Designing a nanobody against an HDOD domain-containing protein

A tyrosine, flanked in a helix by an isoleucine and a leucine, was the most distinctive residue of the site considered here. The target was an HDOD domain-containing protein from Gammaproteobacteria, possibly a single domain of it.

Target sequence: QVLALQLFREVCAPEPDFVRIESIITQDVALSYKLLRFVNTQITTLEVEISSFRQALIYLGQDKLKQFVSLVVASYISSNKPR

Starting nanobody: QVQLVESGGGLVQAGGSLRLSCAVSGRTSSIYAMGWFRQAPGKEREFVATISVSYDSTLYADSVKGRFTISRDTAKNMVFLQMNSLKIEDTALYYCAVNDGSRSGFLVGPEAYNYWGQGTQVTVSS

Predicted complex (target, then binder):
């Protein structure tokens, strides 16, 4: 929950710190698992094996990592939005 | 604003080894990843390996995994490709490349890399 707010702040910054974004994601098993699953949906046409979380981070690069973080944060906000 | 110079290419017999070097200079503070690509005559530029600046995490093309090792020297702003058990199929012009976060794309694709070296030729003979 706190990590999701930290990710949101970093993604929205004028110059996001992708080292910090990677550090935050690696501290959360659920985020790490979601990242690996997200990456596996993207690699159907490439002859590259992704077998670890850090390889998934490399594969994505900064642009797709930003996209992943945005989806996670949006999902969290939607789930917790009061009526 | 980033310059890349490859070296270490040459002629080697199948089963042999070579070590490629890439010297990176200029504005290096924003580099996110560094990689190696190769291009054989008449073929598209092919991903070989990439390494992240954050944790020295590596990713390899299946065709070179177990035979090639990418590494870097942070103090000297250099990246290396150790190539062992070379095959005739490894013959190509090898390029060093840098992603500084300004381009879209997966790091296995050349579109993600905004700085490129001139290439160093590797020729593997029988």
């Amino acid at each position: 929950q706190v990590l999701a707010l930290q990710l949101f702040r970093e993604v929205c910054a004028p110059e996001p710190d992708f080292v910090r974004i990677e550090s935050i994601i690696t501290q959360d098993v659920a985020l790490s698992y979601k990242l690996l699953r997200f990456v596996n949906t993207q690699i159907t046409t490439l002859e590259v094996e992704i077998s670890s979380f850090r390889q998934a981070l490399i594969y994505l690069g900064q642009d797709k990592l930003k996209q992943f973080v945005s989806l996670v944060v949006a999902s969290y906000i939607s789930s917790n939005k009061p009526r | 604003q980033v310059q890349l110079v490859e070296s270490g290419g040459g002629l080697v017999q199948a089963g042999g080894s070579l070590r490629l070097s890439c010297a990176v200079s200029g504005r290096t503070s924003s580099i996110y990843a560094m990689g190696w690509f190769r291009q054989a005559p008449g073929k598209e530029r092919e991903f070989v390996a990439t390494i992240s600046v954050s944790y020295d995490s590596t990713l390899y093309a299946d065709s070179v995994k177990g035979r090639f090792t990418i590494s870097r020297d942070t103090a000297k702003n250099m990246v290396f490709l150790q190539m062992n058990s070379l095959k005739i199929e490894d013959t190509a012009l090898y390029y060093c490349a840098v992603n500084d976060g300004s381009r879209s794309g997966f790091l296995v694709g050349p579109e993600a890399y905004n700085y490129w070296g001139q290439g160093t030729q590797v020729t593997v003979s029988s």

All structures and binding effects came from computer modelling of the interface, and none was measured. Residues are numbered sequentially along each chain, not by an antibody scheme. Every replacement was made in the binder, and each trial was compared with the template, meaning the best design up to that point. The first template, the starting nanobody, could not be placed reliably on the target.

Trial 1. With p.Thr50Ser in CDR2 and p.Ser104Thr in CDR3, the design came out behind in the prediction. Both replacements kept a hydroxyl group, one removing a methyl and the other adding one. Neither design had a dependable position on the target, so contacts could not explain the difference.

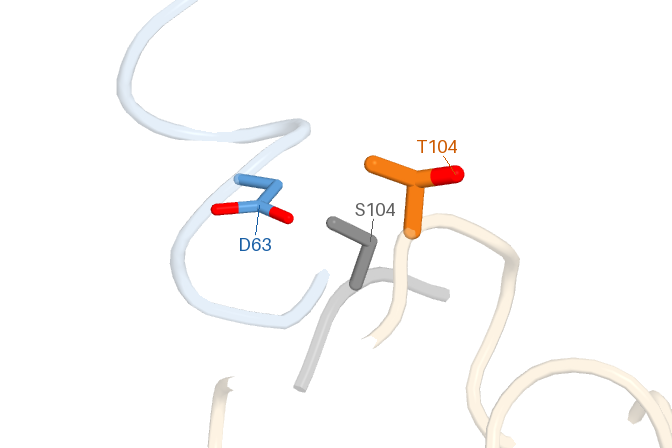
The binder's p.Ser104Thr is shown near target Asp63, with the old side chain gray, the new one orange and the target residue blue. Only one of the repeated predictions is pictured each time, with dashes for its possible hydrogen bonds; the text follows the consensus of the predictions, so the two can differ.

Trial 2. Combining p.Ser54Asp and p.Tyr55Phe in CDR2 with p.Leu107Phe in CDR3 gave a predicted loss. CDR2 acquired a negative charge and lost a ring hydroxyl, while CDR3 gained an aromatic ring. The binding mode stayed uncertain, as did the cause of the loss.

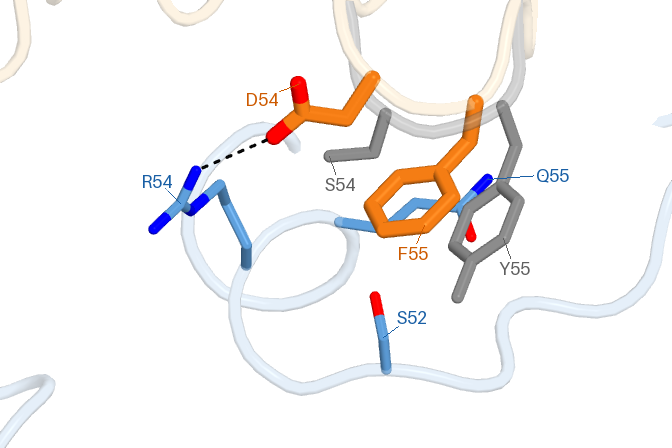
Replacements p.Tyr55Phe and p.Ser54Asp are shown with target Ser52, Arg54 and Gln55.

Trial 3. After p.Thr50Tyr and p.Ser57Arg in CDR2 and p.Leu107Met in CDR3, computed binding went down. Tyrosine and arginine reach much farther than the residues they replaced, but the extra reach produced no credible complex to interpret.

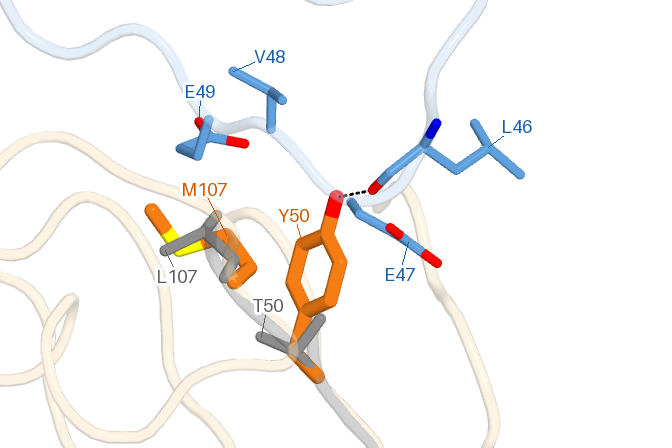
Replacements p.Leu107Met and p.Thr50Tyr appear with target Leu46, Glu47, Val48 and Glu49.

Trial 4. The replacements p.Ser54Ile and p.Tyr55Phe in CDR2, with p.Phe106Tyr in CDR3, left the design behind in the prediction. CDR2 became more hydrophobic, yet the nanobody still found no settled position. The starting sequence remained the template.

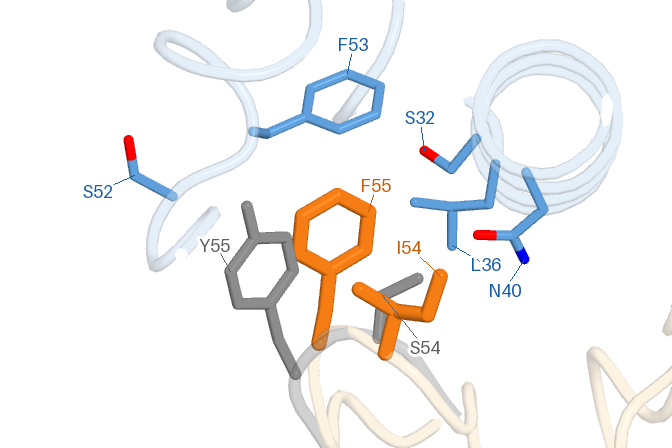
Replacements p.Tyr55Phe and p.Ser54Ile are drawn with target Leu36, Asn40 and Phe53.

Trial 5. Together, p.Tyr55Trp in CDR2 and p.Gly105Glu and p.Phe106Gly in CDR3 brought a predicted gain, and all were carried forward. For the first time the nanobody had a well-defined position. Its Trp55 lay against target Phe18, Val19, Arg54 and Leu57, with a backbone hydrogen bond to Arg54. Binder Glu105 grazed target Leu60 and Gly61, and binder Gly106 lightly met the target stretch from Ile58 to Gly61. The broad indole plausibly suited its largely nonpolar patch, and losing the phenyl ring may have let CDR3 approach, but no single replacement could be credited.

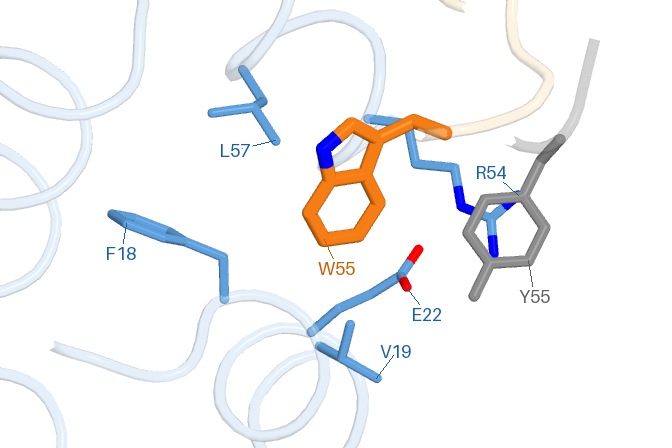
Replacement p.Tyr55Trp is shown with target Phe18, Val19, Glu22, Arg54 and Leu57.

Trial 6. Pairing p.Thr58Val in CDR2 with p.Val108Met in CDR3 caused a large predicted loss. In the template, binder Thr58 made a backbone hydrogen bond to target Gln55, and binder Val108 rested against target Leu46 and Tyr59. The variant could no longer be placed with confidence. Valine keeps threonine's shape and backbone groups, so the longer methionine seemed the likelier cause, although it was not tested alone.

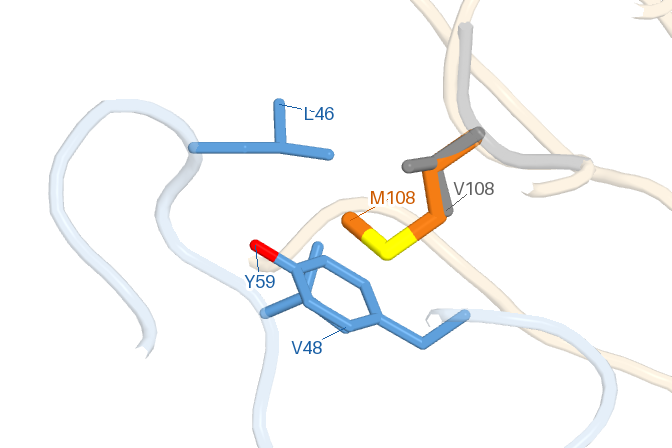
Replacement p.Val108Met appears with target Leu46, Val48 and Tyr59.

Trial 7. With p.Ser57Asp in CDR2 and p.Val108Phe in CDR3, computed binding went down sharply. Binder Ser57 had touched target Arg54, so an aspartate might have paired with that positive charge, but no reliable complex remained. One possible reason was that phenylalanine did not fit where the compact valine had met target Leu46 and Tyr59.

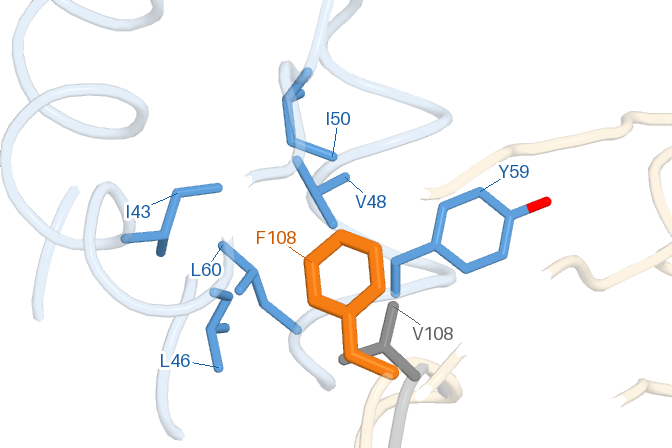
Replacement p.Val108Phe is drawn with target Leu46, Val48, Ile50 and Tyr59.

Trial 8. A design carrying p.Ser57Asn in CDR2 and p.Ser104Arg in CDR3 came out behind in the prediction. Binder Asn57 kept serine's contact with target Arg54 and also reached Ile58. Where binder Ser104 had only brushed target Gly61, Gln62 and Asp63, the arginine leaned on the last two, hydrogen bonded to Gln62, including backbone to backbone, and formed a salt bridge with target Glu15. These richer contacts did not explain the loss. Ordering and desolvating flexible polar side chains may have cost more than it returned.

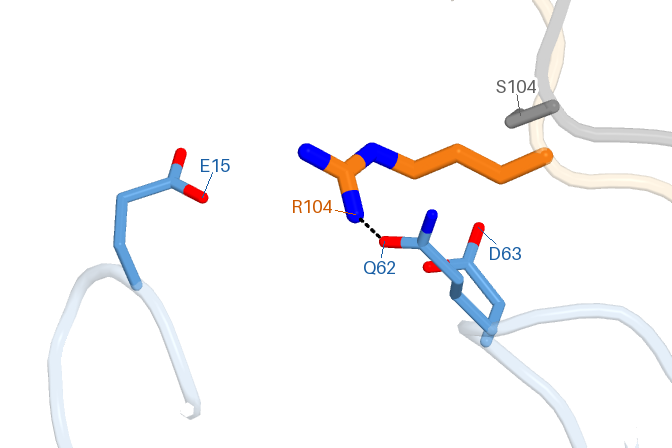
Replacement p.Ser104Arg is shown with target Glu15, Gln62 and Asp63.

Trial 9. The CDR3 replacements p.Ser104Tyr and p.Leu107Gly put the design far behind in the prediction. Binder Ser104 had made only light contact, but binder Leu107 had held target Ile58 by both close packing and a hydrogen bond between their backbones. Glycine removes the side chain and loosens the main chain, which could explain why the defined binding mode vanished. The bulky tyrosine may also have contributed.

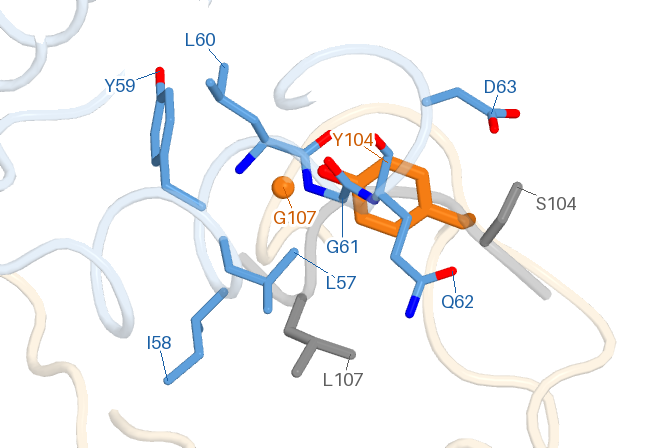
Replacements p.Ser104Tyr and p.Leu107Gly appear with the target stretch from Leu57 to Asp63.

Trial 10. From p.Glu105Lys, p.Gly106Ala and p.Leu107Phe, all in CDR3, came a large predicted loss. These binder positions had run along target Ile58 to Gly61, and the variant had no trustworthy placement. A rigid ring at 107 might have disturbed the backbone bond to target Ile58, but its effect could not be separated from the charge reversal or the added methyl.

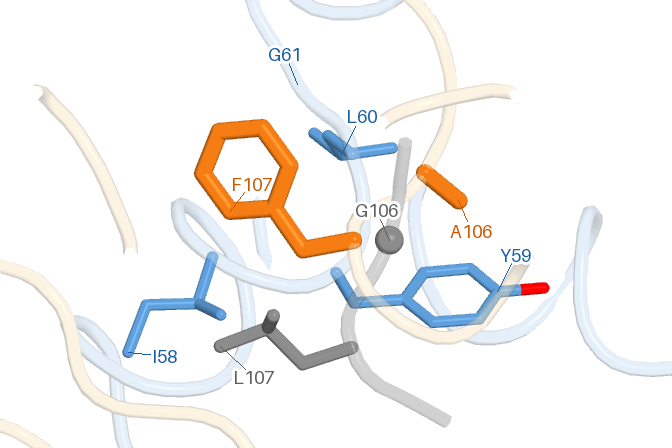
Replacements p.Leu107Phe and p.Gly106Ala are drawn with target Ile58, Tyr59, Leu60 and Gly61.

Trial 11. When p.Thr58Pro in CDR2 joined p.Gly106Leu and p.Val108Gly in CDR3, computed binding fell steeply. The modelled complex became unreliable, and each replacement offered a possible reason. Proline constrained a backbone that had bonded to target Gln55, leucine added bulk where the loop skirted the end of the target helix, and glycine removed the side chain that had met target Leu46 and Tyr59.

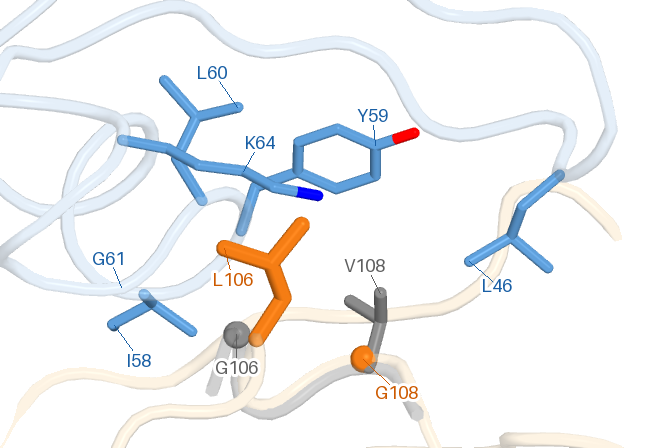
Replacements p.Gly106Leu and p.Val108Gly are shown with target Leu46, Ile58, Tyr59 and Lys64.

Trial 12. In CDR3, p.Gly106Asn with p.Val108Ile produced a large predicted loss. Neither the light contacts of binder Gly106 nor those of Val108 with target Leu46 and Tyr59 could be modelled reliably any longer. Isoleucine is only one carbon larger than valine, so perhaps that fit was very tight, or perhaps asparagine was too large for position 106.

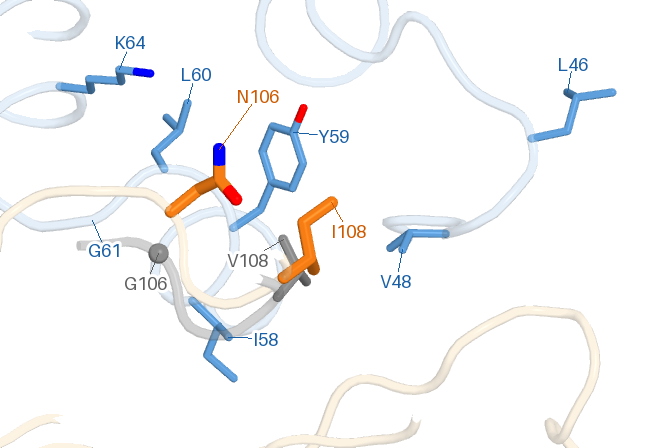
Replacements p.Val108Ile and p.Gly106Asn appear with target Leu46, Val48, Tyr59 and Gly61.

Trial 13. With p.Asp56Glu and p.Leu59Thr in CDR2 and p.Leu107Met in CDR3, the design finished far behind in the prediction. Binder Asp56 had scarcely reached target Arg54, whereas binder Leu59 had nestled among target Val48, Ile50, Gln55, Ile58 and Tyr59. The variant lost its defined position. A shorter, more polar threonine probably served that mostly hydrophobic surface poorly, though methionine could also have unsettled the contact with target Ile58.

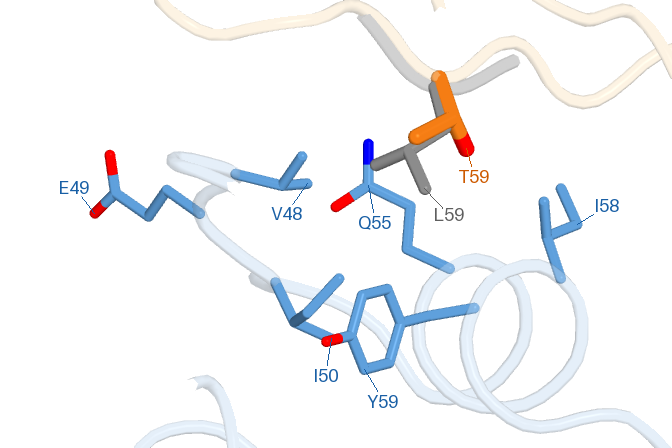
Replacement p.Leu59Thr is drawn with target Val48, Ile50, Gln55, Ile58 and Tyr59.

Trial 14. The CDR2 pair p.Ser52Ala and p.Ser57Asn sent computed binding far down. Binder Ser52 had lain against target Ile58 and binder Ser57 against target Arg54, and no convincing arrangement survived. Because Asn57 had been compatible with a defined complex in trial 8, suspicion fell on the alanine, which offered target Ile58 less side chain to touch. The different partner replacements left that inference tentative.

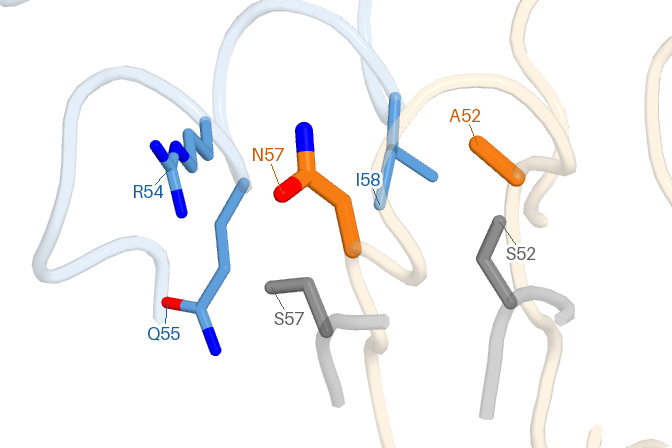
Replacements p.Ser57Asn and p.Ser52Ala are shown with target Arg54, Gln55 and Ile58.

Trial 15. Introducing p.Leu59Ser in CDR2 and p.Glu105Ser in CDR3 led to a large predicted loss. Binder Glu105 had been marginal beside target Leu60 and Gly61, while binder Leu59 had covered a broad nonpolar patch. As in trial 13, a small polar residue at 59 accompanied an uncertain placement, which suggested that the leucine mattered.

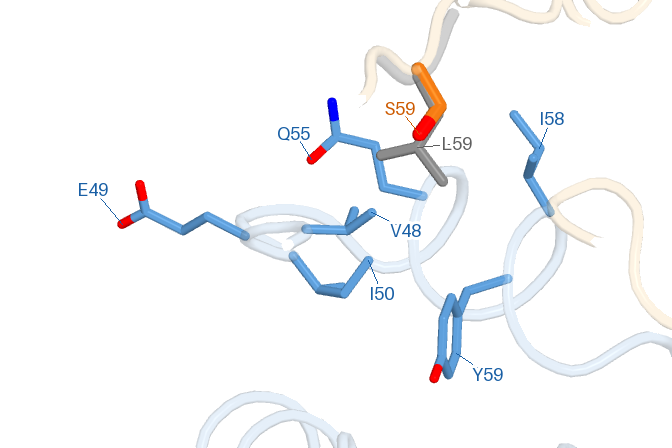
Replacement p.Leu59Ser appears with target Val48, Ile50, Gln55, Ile58 and Tyr59.

Trial 16. With p.Ser52Leu and p.Ser57Tyr in CDR2 and p.Ser104Leu in CDR3, the design came out ahead in the prediction and became the template. Binder Leu52 reached target Leu57 as well as Ile58, and binder Tyr57 reached target Ile58 as well as Arg54. Binder Leu104 turned a glancing contact into close packing and main-chain hydrogen bonds with target Gln62 and Asp63. Elsewhere, binder Tyr32 met target Gln62, binder Thr50 met target Ile58, and binder Trp55 gained a hydrogen bond to target Glu22. The backbone bonds to target Arg54 and Gln55 disappeared, as did a contact between binder Phe47 and target Val48. Fuller burial of target Ile58 and a better seated CDR3 plausibly outweighed these losses, though the credit belonged to the set.

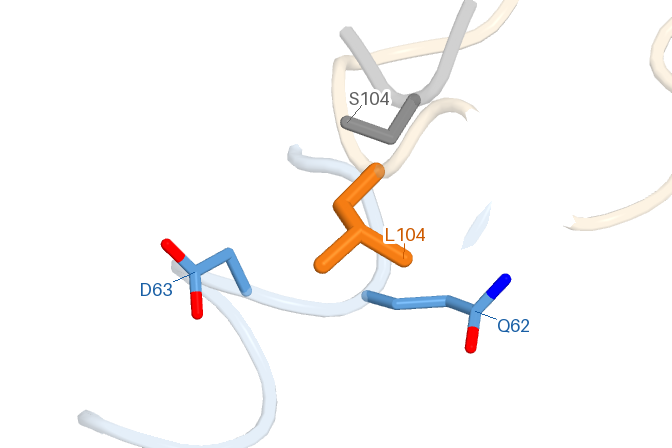
Replacement p.Ser104Leu is drawn with target Gln62 and Asp63.

Trial 17. After p.Trp55Phe in CDR2 and p.Gly106Tyr and p.Leu107Gly in CDR3, computed binding dropped heavily. The binder's position again became indeterminate. Phenylalanine is smaller than tryptophan and lacks a ring NH to offer target Glu22, tyrosine may have crowded the helix end, and glycine withdrew a side chain from target Ile58. Any of these could have been responsible.

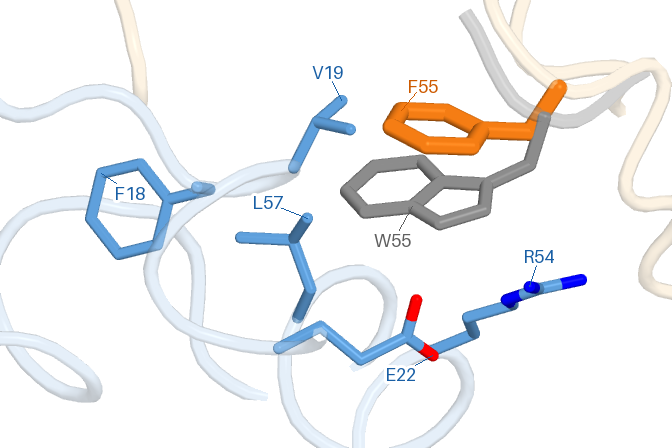
Replacement p.Trp55Phe is shown with target Phe18, Val19, Glu22, Arg54 and Leu57.

Trial 18. The CDR3 replacements p.Gly106Ser and p.Ala112Gly yielded a predicted gain and were kept. Where binder Gly106 had only skimmed the target, Ser106 hydrogen bonded to the backbone of target Ile58 and Tyr59. A small hydroxyl suits the end of a helix, where backbone groups often lack partners. Binder residue 112 made no consistent target contact before or after, so serine was the likelier contributor, although glycine could have acted through loop shape.

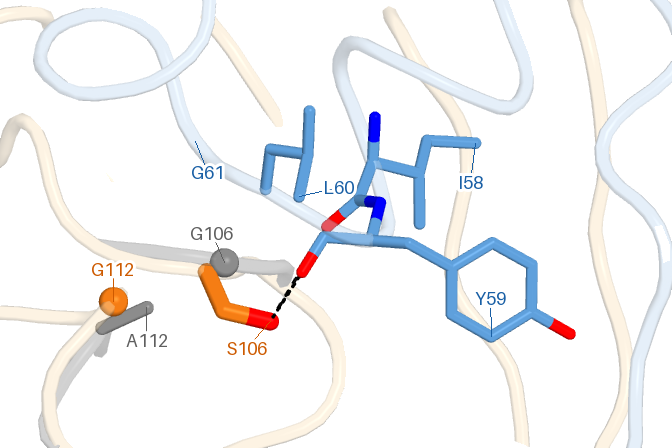
Replacements p.Gly106Ser and p.Ala112Gly appear with target Ile58, Tyr59, Leu60 and Gly61.

The design from trial 18 was the best overall, far ahead of the start in the prediction, with an interface modelled at moderate confidence. Relative to the start it carried p.Ser52Leu, p.Tyr55Trp, p.Ser57Tyr, p.Ser104Leu, p.Gly105Glu, p.Phe106Ser and p.Ala112Gly.

Final nanobody: QVQLVESGGGLVQAGGSLRLSCAVSGRTSSIYAMGWFRQAPGKEREFVATILVSWDYTLYADSVKGRFTISRDTAKNMVFLQMNSLKIEDTALYYCAVNDGSRLESLVGPEGYNYWGQGTQVTVSS

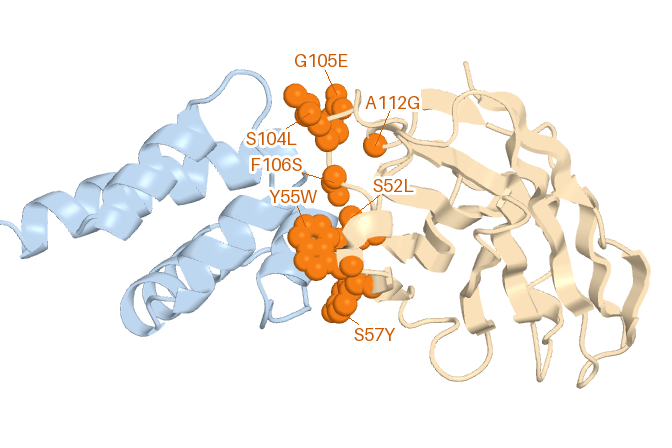
The whole final complex is shown with the target pale blue, the binder pale orange and the side chains that differ from the start as orange spheres.

The predictions favored a binder that surrounded target Ile58 with mostly nonpolar surface, supplied by binder Thr50, Leu52, Tyr57, Leu59 and Leu107, while binder Leu59 and a compact Val108 covered target Tyr59. At binder position 55 they favored tryptophan, which could both lie against target Phe18 and Val19 and hydrogen bond to target Glu22. In CDR3 they favored bonds to the target's backbone: from the main chain of Leu104 to Gln62 and Asp63, from a small Ser106 to Ile58 and Tyr59, and from the main chain of Leu107 to Ile58.

The predictions disfavored designs with small polar residues at binder position 59, side chains larger than serine at 106, or any of the tested departures from Leu107 and Val108. An added salt bridge did not ensure a predicted gain. Since replacements always came in groups, these preferences remained inferences, but together they pointed to snug hydrophobic packing around target Ile58 and Tyr59, supported by backbone hydrogen bonds at the end of their helix.